Mutating a nanobody against ribosomal protein eL22

The target was eL22, a protein of the large subunit of the eukaryotic ribosome. Its site combined helix, strand and loop residues, mixing hydrophobic side chains with acidic and basic ones.

Target sequence: MTSKTVAKGGSAKTNKKAPQKQKYIIDASSPSRDSIFDSAAFEKFLHDKIKINGRPGQLGDVVTITRSDDHKITITTSTHVFSKRYMKYLTKKFMKKKKIRDWLRVVSTDPHSYEIRYFNISNEAEDDEEE

Starting nanobody: DVQLVESGGGSVQAGGSLRLSCAASGKTRRIMYVGWFRQAPGKEREGVAAGLVILDRTYYADSVKGRFTVSLDNAENTVYLQMNSLKPEDTALYYCAAARRYTYEPLSVEKYSYWGQGTQVTVSS

Here is the predicted structure of the unmutated complex.
Amino acid sequence: MTSKTVAKGGSAKTNKKAPQKQKYIIDASSPSRDSIFDSAAFEKFLHDKIKINGRPGQLGDVVTITRSDDHKITITTSTHVFSKRYMKYLTKKFMKKKKIRDWLRVVSTDPHSYEIRYFNISNEAEDDEEE
Amino acid sequence: DVQLVESGGGSVQAGGSLRLSCAASGKTRRIMYVGWFRQAPGKEREGVAAGLVILDRTYYADSVKGRFTVSLDNAENTVYLQMNSLKPEDTALYYCAAARRYTYEPLSVEKYSYWGQGTQVTVSS
């Protein structure tokens, strides 16, 4: 009896193992090199706005935010404190605050990464779906 | 998809001023640059001034720097070129143009995809 589709991933009893460290990357390199996106201001915005237990600005040892020389923002957490979707939300909020949202989109590039890109010029209808 | 209409051209004596307007309509969302170009008889079209809409930055040809000012009115989808201390060599057909891509060459004609019909500026000595 092969378990139907369960053999692929549903058989793991992994809750006994140490909680996985979560790592999210937001790659702002392209618009940052053009001086359109301010990656240092974005790093500070995340520090100030990420909520832990409903309270912003209380990152402590739970969440670490770093910014690389090539404008990649890495958010590391030791728990399921927030989702990848929450990172997208905060990124869009920052872009609205800086009045750059109309030119930039946030695209998922893998399960733990986003890339900030310019909108595709040839298809504005697809661009509107980004919202 | 973008339509550009210039106005404000005319004749003026040297040392005078003119203000050109460019009204944009159609799909104006995400326009990256609006630029002013000019073409004198027998010469190639050249960049005069441009505005980077997203960051409100401006760029000028050396020949007009300090005399011309570009400004943007996003609420009215209108771009202005204030031309002061006009000289006879400023005489040309002035064009408004728009581009949607970032460029390091905002005064290069080939970077712009949308063009107006032009407005004549004549500066007499």

Numbering ran sequentially along each chain, not by an antibody scheme. All structures and binding effects were computed, not measured. Each variant was compared with the baseline, the best design so far, and mutations were carried forward only when a variant replaced it.

The first variant changed R to G at position 30 (CDR1) and R to L at position 100 (CDR3). Binder R30 had hydrogen-bonded to the backbone of target D102, packed against D102 and F119, and formed a salt bridge with D127. Binder R100 had rested on target I121. Predicted affinity fell sharply, and no reliable pose emerged. Glycine could replace none of the arginine's side-chain contacts, though either mutation might have been responsible.

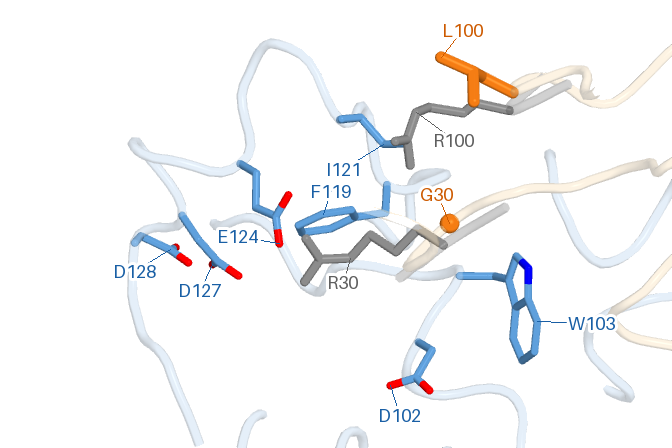
R to G at 30 and R to L at 100 near target D102, F119, I121 and D127, with old side chains gray, new ones orange and target residues blue. These views use one predicted model apiece and draw its polar contacts as dashes; some don't hold up in repeat predictions, and the text doesn't count them.

The next variant combined I to R at position 31, I to R at 54 (CDR2) and Y to G at 102. Binder I31 had made a backbone hydrogen bond to target W103, I54 had packed against target I36, I100 and W103, and Y102 against target D34 and I36. The variant was far less likely to bind, by the model, and could not be placed confidently. Losing the ring at 102 was one plausible cause among the three.

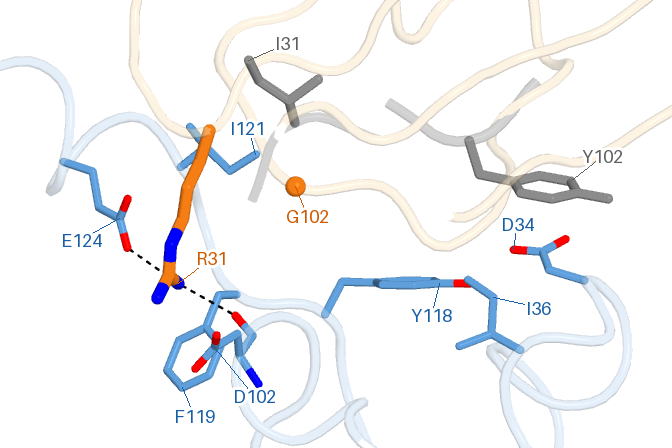
I to R at 31 and Y to G at 102, with target D34, I36, D102 and Y118.

K to H at position 27 came with R to Y at 57. The old residues had only grazed target E124 and S35, respectively. Predicted affinity decreased steeply, leaving no trustworthy pose. Such faint contacts did not explain the result, although the mutations removed positive charge near an acid-rich site.

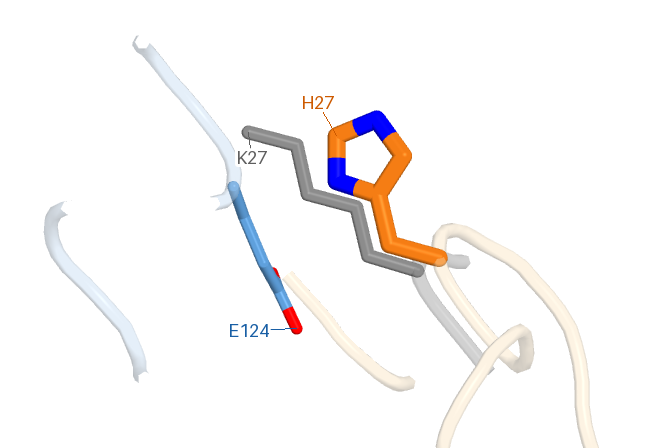
K to H at 27, beside target E124.

R to W at position 30 was tried alone, replacing the arginine that met target D102, F119 and D127. Predicted affinity fell heavily, and the pose became uncertain. Bulk evidently could not substitute for a flexible, positive side chain among these acidic residues.

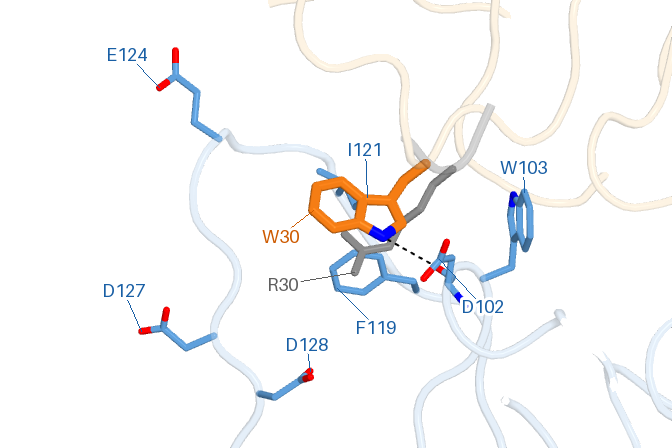
R to W at 30, near target D102, F119 and D127.

Another variant made R to N at position 30, L to S at 52 and R to Y at 100. Besides R30's contacts, this involved L52's light touch on target I36 and R100's packing on target I121. By the model, binding was much less likely, with no dependable pose. Short, neutral asparagine could not form a salt bridge, a possible cause that was not isolated.

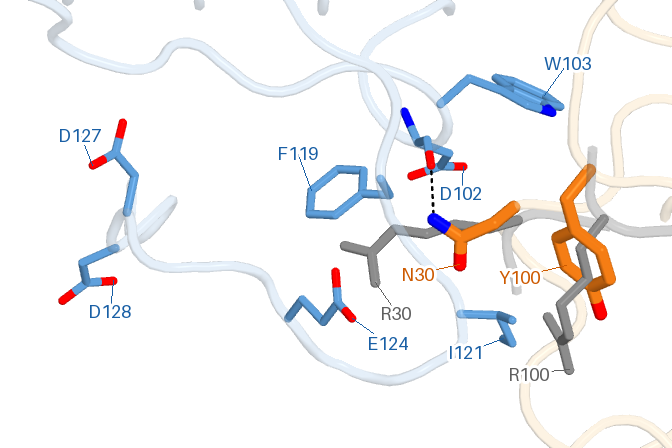
R to N at 30 and R to Y at 100, with target D102, F119, I121 and D127.

M to I at position 32 was paired with R to L at 100. Binder M32 had lain against target W103 and Y118, and R100 against I121. Predicted affinity decreased greatly, and no convincing complex formed. Branched isoleucine may have fitted the aromatic rings less well than flexible methionine, but the leucine could also have contributed.

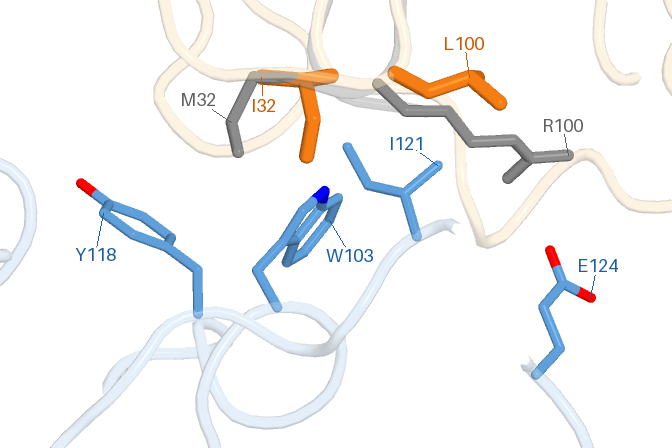
M to I at 32 and R to L at 100, laid onto the earlier design's pose, with target W103, Y118 and I121.

L to E at position 52 altered a residue that had just brushed target I36. Predicted affinity was essentially unchanged, and the baseline stayed. Glutamate made the same marginal contact, suggesting that the position mattered little in this design. Elsewhere, binder Y104 lost its hydrogen bond to target D34.

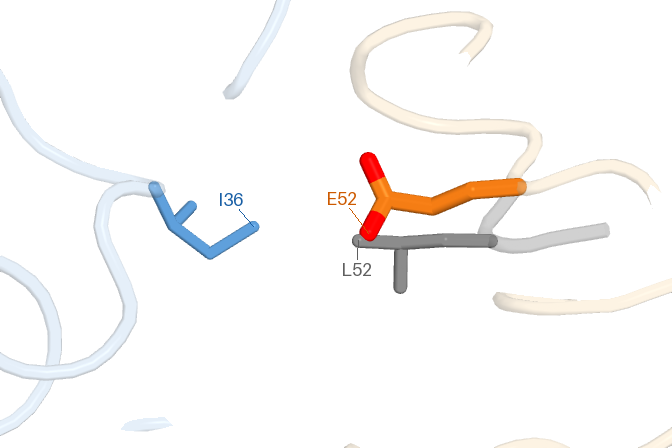
L to E at 52, next to target I36.

R to M at position 30 was combined with R to I at 101. Binder R30 had engaged target D102, F119 and D127, while R101 had packed against I121. Predicted affinity fell a long way, without a credible pose. Methionine kept flexibility but not charge, consistent with a need for arginine at 30, although the second mutation clouded that inference.

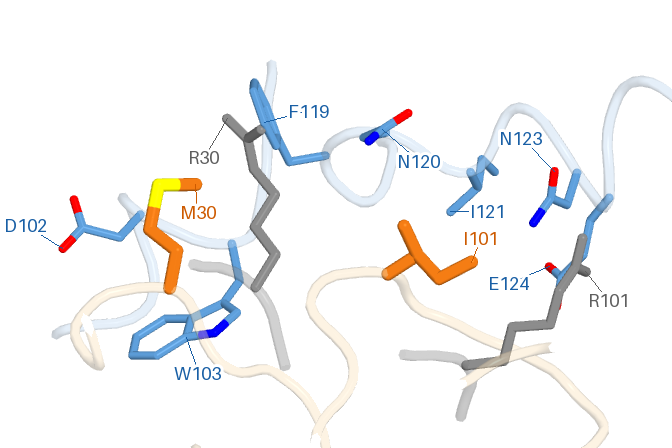
R to M at 30 and R to I at 101, with target D102, F119 and I121.

L to Y at position 55 came with R to Y at 100. The leucine had packed against target I36, and the arginine against I121. Predicted affinity rose, and this variant became the baseline. Binder Y55 packed against target I36 and I100 and hydrogen-bonded to the I36 backbone, whereas Y100 only skimmed target I121 and E124. Binder R57 also gained a hydrogen bond to the target S35 backbone, and Y102 reached target Y118. The contacts pointed toward Y55, whose ring and hydroxyl suited a hydrophobic patch with accessible backbone, but neither mutation was tested alone.

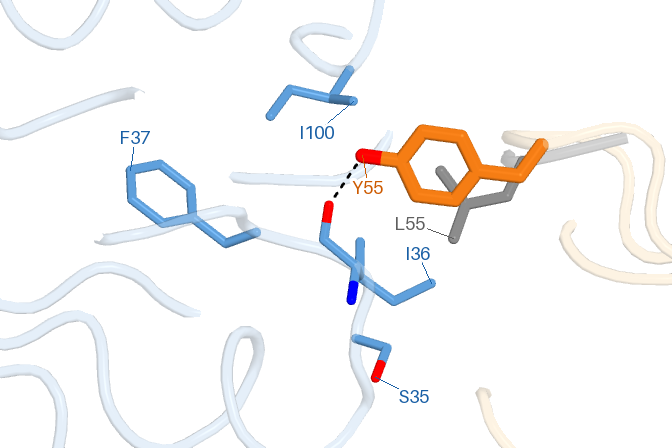
L to Y at 55, with target S35, I36, F37 and I100.

Y to N at position 104 was paired with Y to F at 114. In the baseline, Y104 had hydrogen-bonded to target D34 and Y114 had leaned on target E124. Predicted affinity held level, so neither mutation was kept. Neither replacement made a lasting target contact, while binder R30 picked up packing against E124. The tyrosine contacts appeared dispensable or readily compensated.

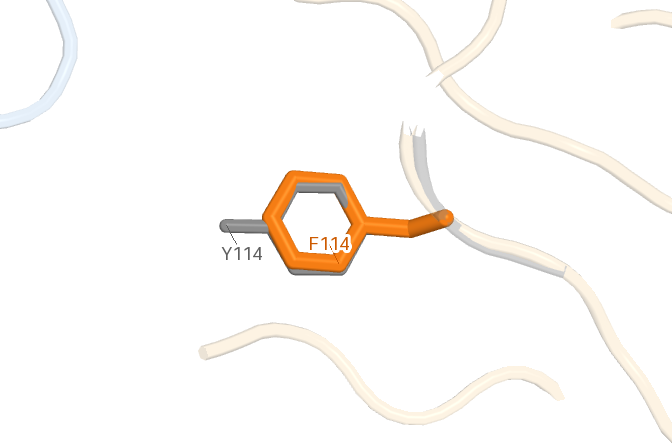
Y to F at 114, with the old binder laid onto the new pose and no target residue close enough to draw.

Y to F at position 102 removed the hydroxyl from a ring lying against target D34, I36 and Y118. The variant was more likely to bind, by the model, and became the baseline. Phenylalanine kept the same partners. The ring probably did the useful work, and the hydroxyl may have been costly to bury.

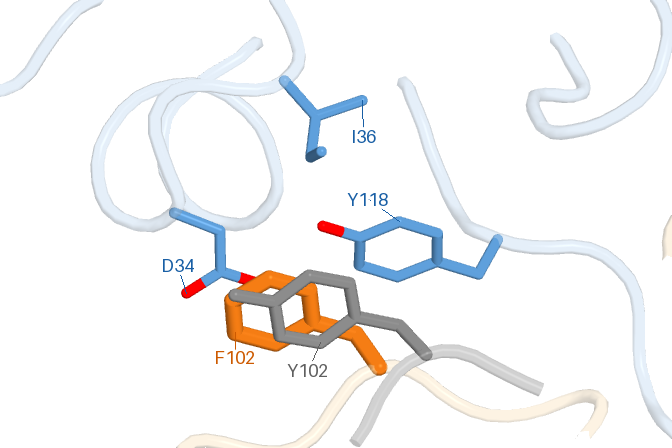
Y to F at 102, among target D34, I36 and Y118.

The following variant made V to M at position 53, I to R at 54 and Y to L at 55. Binder V53 had packed against target W103, I54 against target I36, I100 and W103, and Y55 against I36 and I100, with its hydrogen bond to the I36 backbone. Predicted affinity increased, and all three mutations entered the baseline. Binder R54 formed a salt bridge with target D102 while lying against W103. The restored L55 covered target I100 and W103, and L52 now met W103 too. M53 had no persistent contact, and R30 stopped packing against target D102. Arginine plausibly suited an acid beside an aromatic ring, though credit belonged to the set. Its presence here showed that R54 had not been inherently unacceptable in the earlier combination.

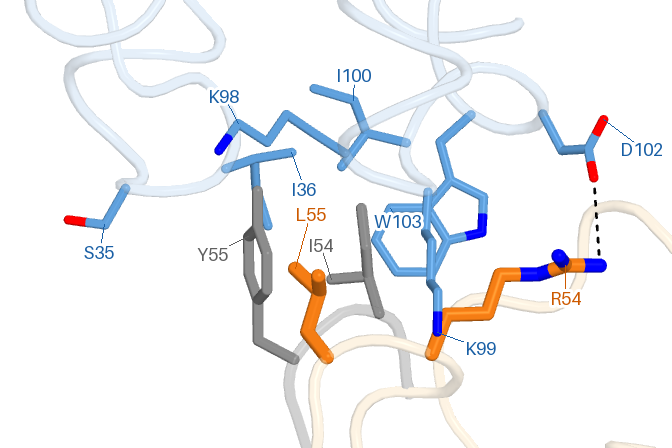
I to R at 54 and Y to L at 55, with target I36, I100, D102 and W103.

R to W at position 101 replaced a side chain resting on target I121. Predicted affinity hardly moved, and the mutation was not adopted. Tryptophan found no stable partner, so the I121 contact seemed to contribute little.

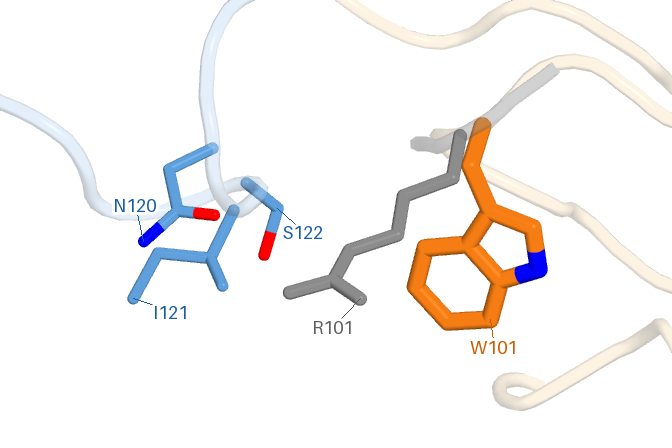
R to W at 101, near target N120, I121 and S122.

L to F at position 52 enlarged a residue that now packed against target W103. Predicted affinity fell sharply. Phenylalanine touched both target I36 and W103, and binder R30 regained packing against target D102, but L55 lost target I100. The ring may have crowded its neighbour off the hydrophobic patch.

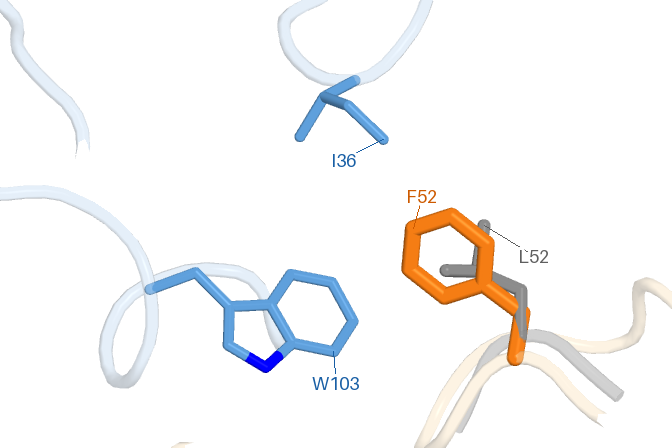
L to F at 52, with target I36 and W103.

M to I at position 53 accompanied F to L at 102. Binder M53 had lacked a steady contact, while F102 had packed against target D34, I36 and Y118. This variant was less likely to bind, by the model. I53 grazed target W103, and L102 retained D34 and I36 but lost Y118. The missing aromatic contact was the likelier cause, though it was not isolated.

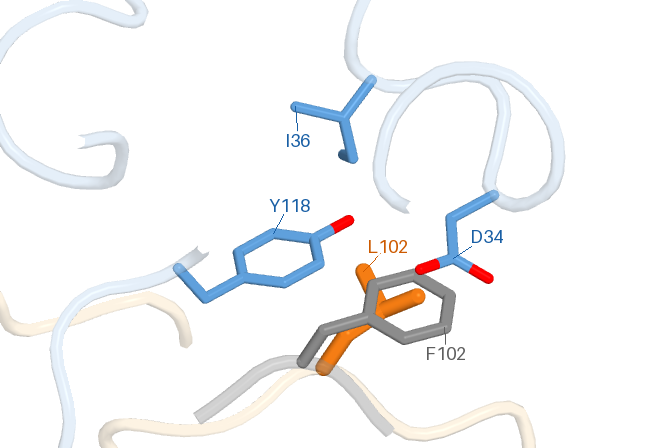
F to L at 102, with target D34, I36 and Y118.

K to N at position 27 changed a residue in slight contact with target E124. Predicted affinity stayed about the same, and the baseline stood. Asparagine hydrogen-bonded to E124, but a probably exposed bond would have competed with water and added little.

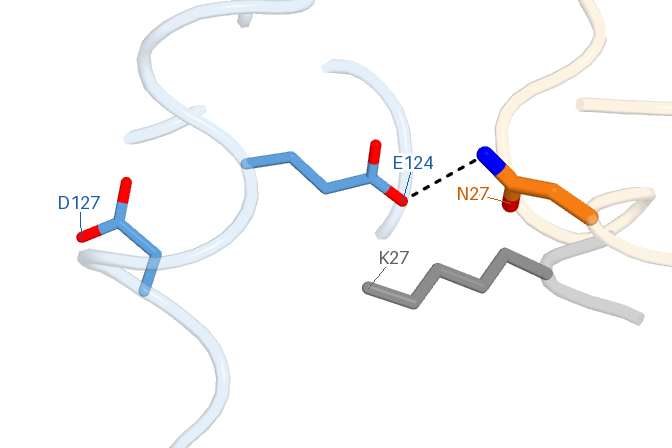
K to N at 27, near target E124 and D127.

M to Y at position 53 put a ring where there had been no regular target contact. The variant was about as likely to bind, by the model, and was set aside. Tyrosine only brushed target W103, suggesting a peripheral position. Binder L55 again lost target I100, so that loss alone could not explain the result with phenylalanine at 52.

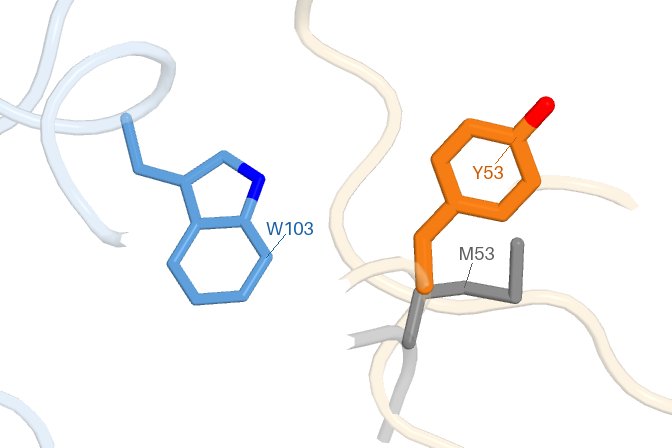
M to Y at 53, beside target W103.

Y to R at position 100 restored the starting residue where tyrosine had skimmed target I121 and E124. Predicted affinity showed no clear change, and tyrosine stayed. Arginine packed against I121 and formed a salt bridge with E124, apparently of little net value.

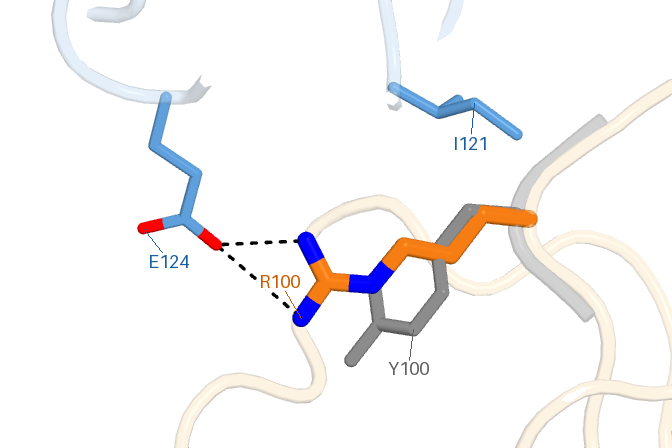
Y to R at 100, with target I121 and E124.

The best design overall carried V to M at 53, I to R at 54, R to Y at 100 and Y to F at 102. It had a confidently modelled interface and was far more likely to bind than the start, by the model.

Final nanobody: DVQLVESGGGSVQAGGSLRLSCAASGKTRRIMYVGWFRQAPGKEREGVAAGLMRLDRTYYADSVKGRFTVSLDNAENTVYLQMNSLKPEDTALYYCAAAYRFTYEPLSVEKYSYWGQGTQVTVSS

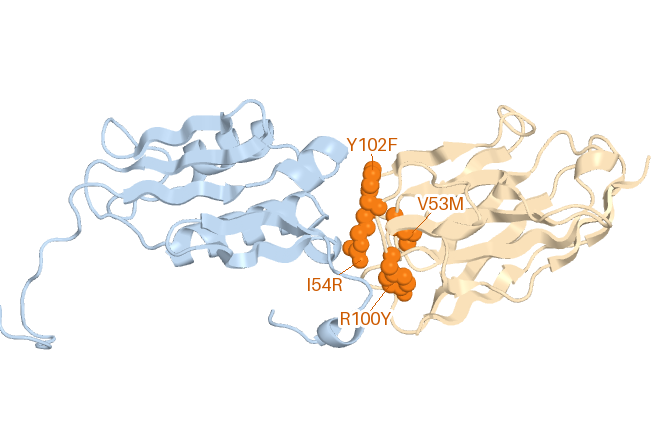
The final complex, with the target pale blue, the binder pale orange and side chains differing from the start as orange spheres.

The predictions favored a binder centred on target D102, W103 and the neighbouring hydrophobic surface. Arginines at binder positions 29 and 54 paired with target D102, while R30 bonded to its backbone and packed against F119. Target W103 received a backbone hydrogen bond from binder I31 and packing from M32, L52, R54 and L55, with L55 also covering target I100. At binder position 102, phenylalanine was preferred, spanning target D34, I36 and Y118. Binder R57 added a hydrogen bond to the target S35 backbone.

Binder positions 27, 53, 100, 101, 104 and 114 each tolerated a substitution, and extra polar bonds to target E124 brought no predicted gain. The predictions argued against replacing R30, which came with a large predicted loss every time, and against phenylalanine at 52. Less certainly, since these mutations came in combinations, they also disfavored removing the ring at 102 or replacing M32 or R57.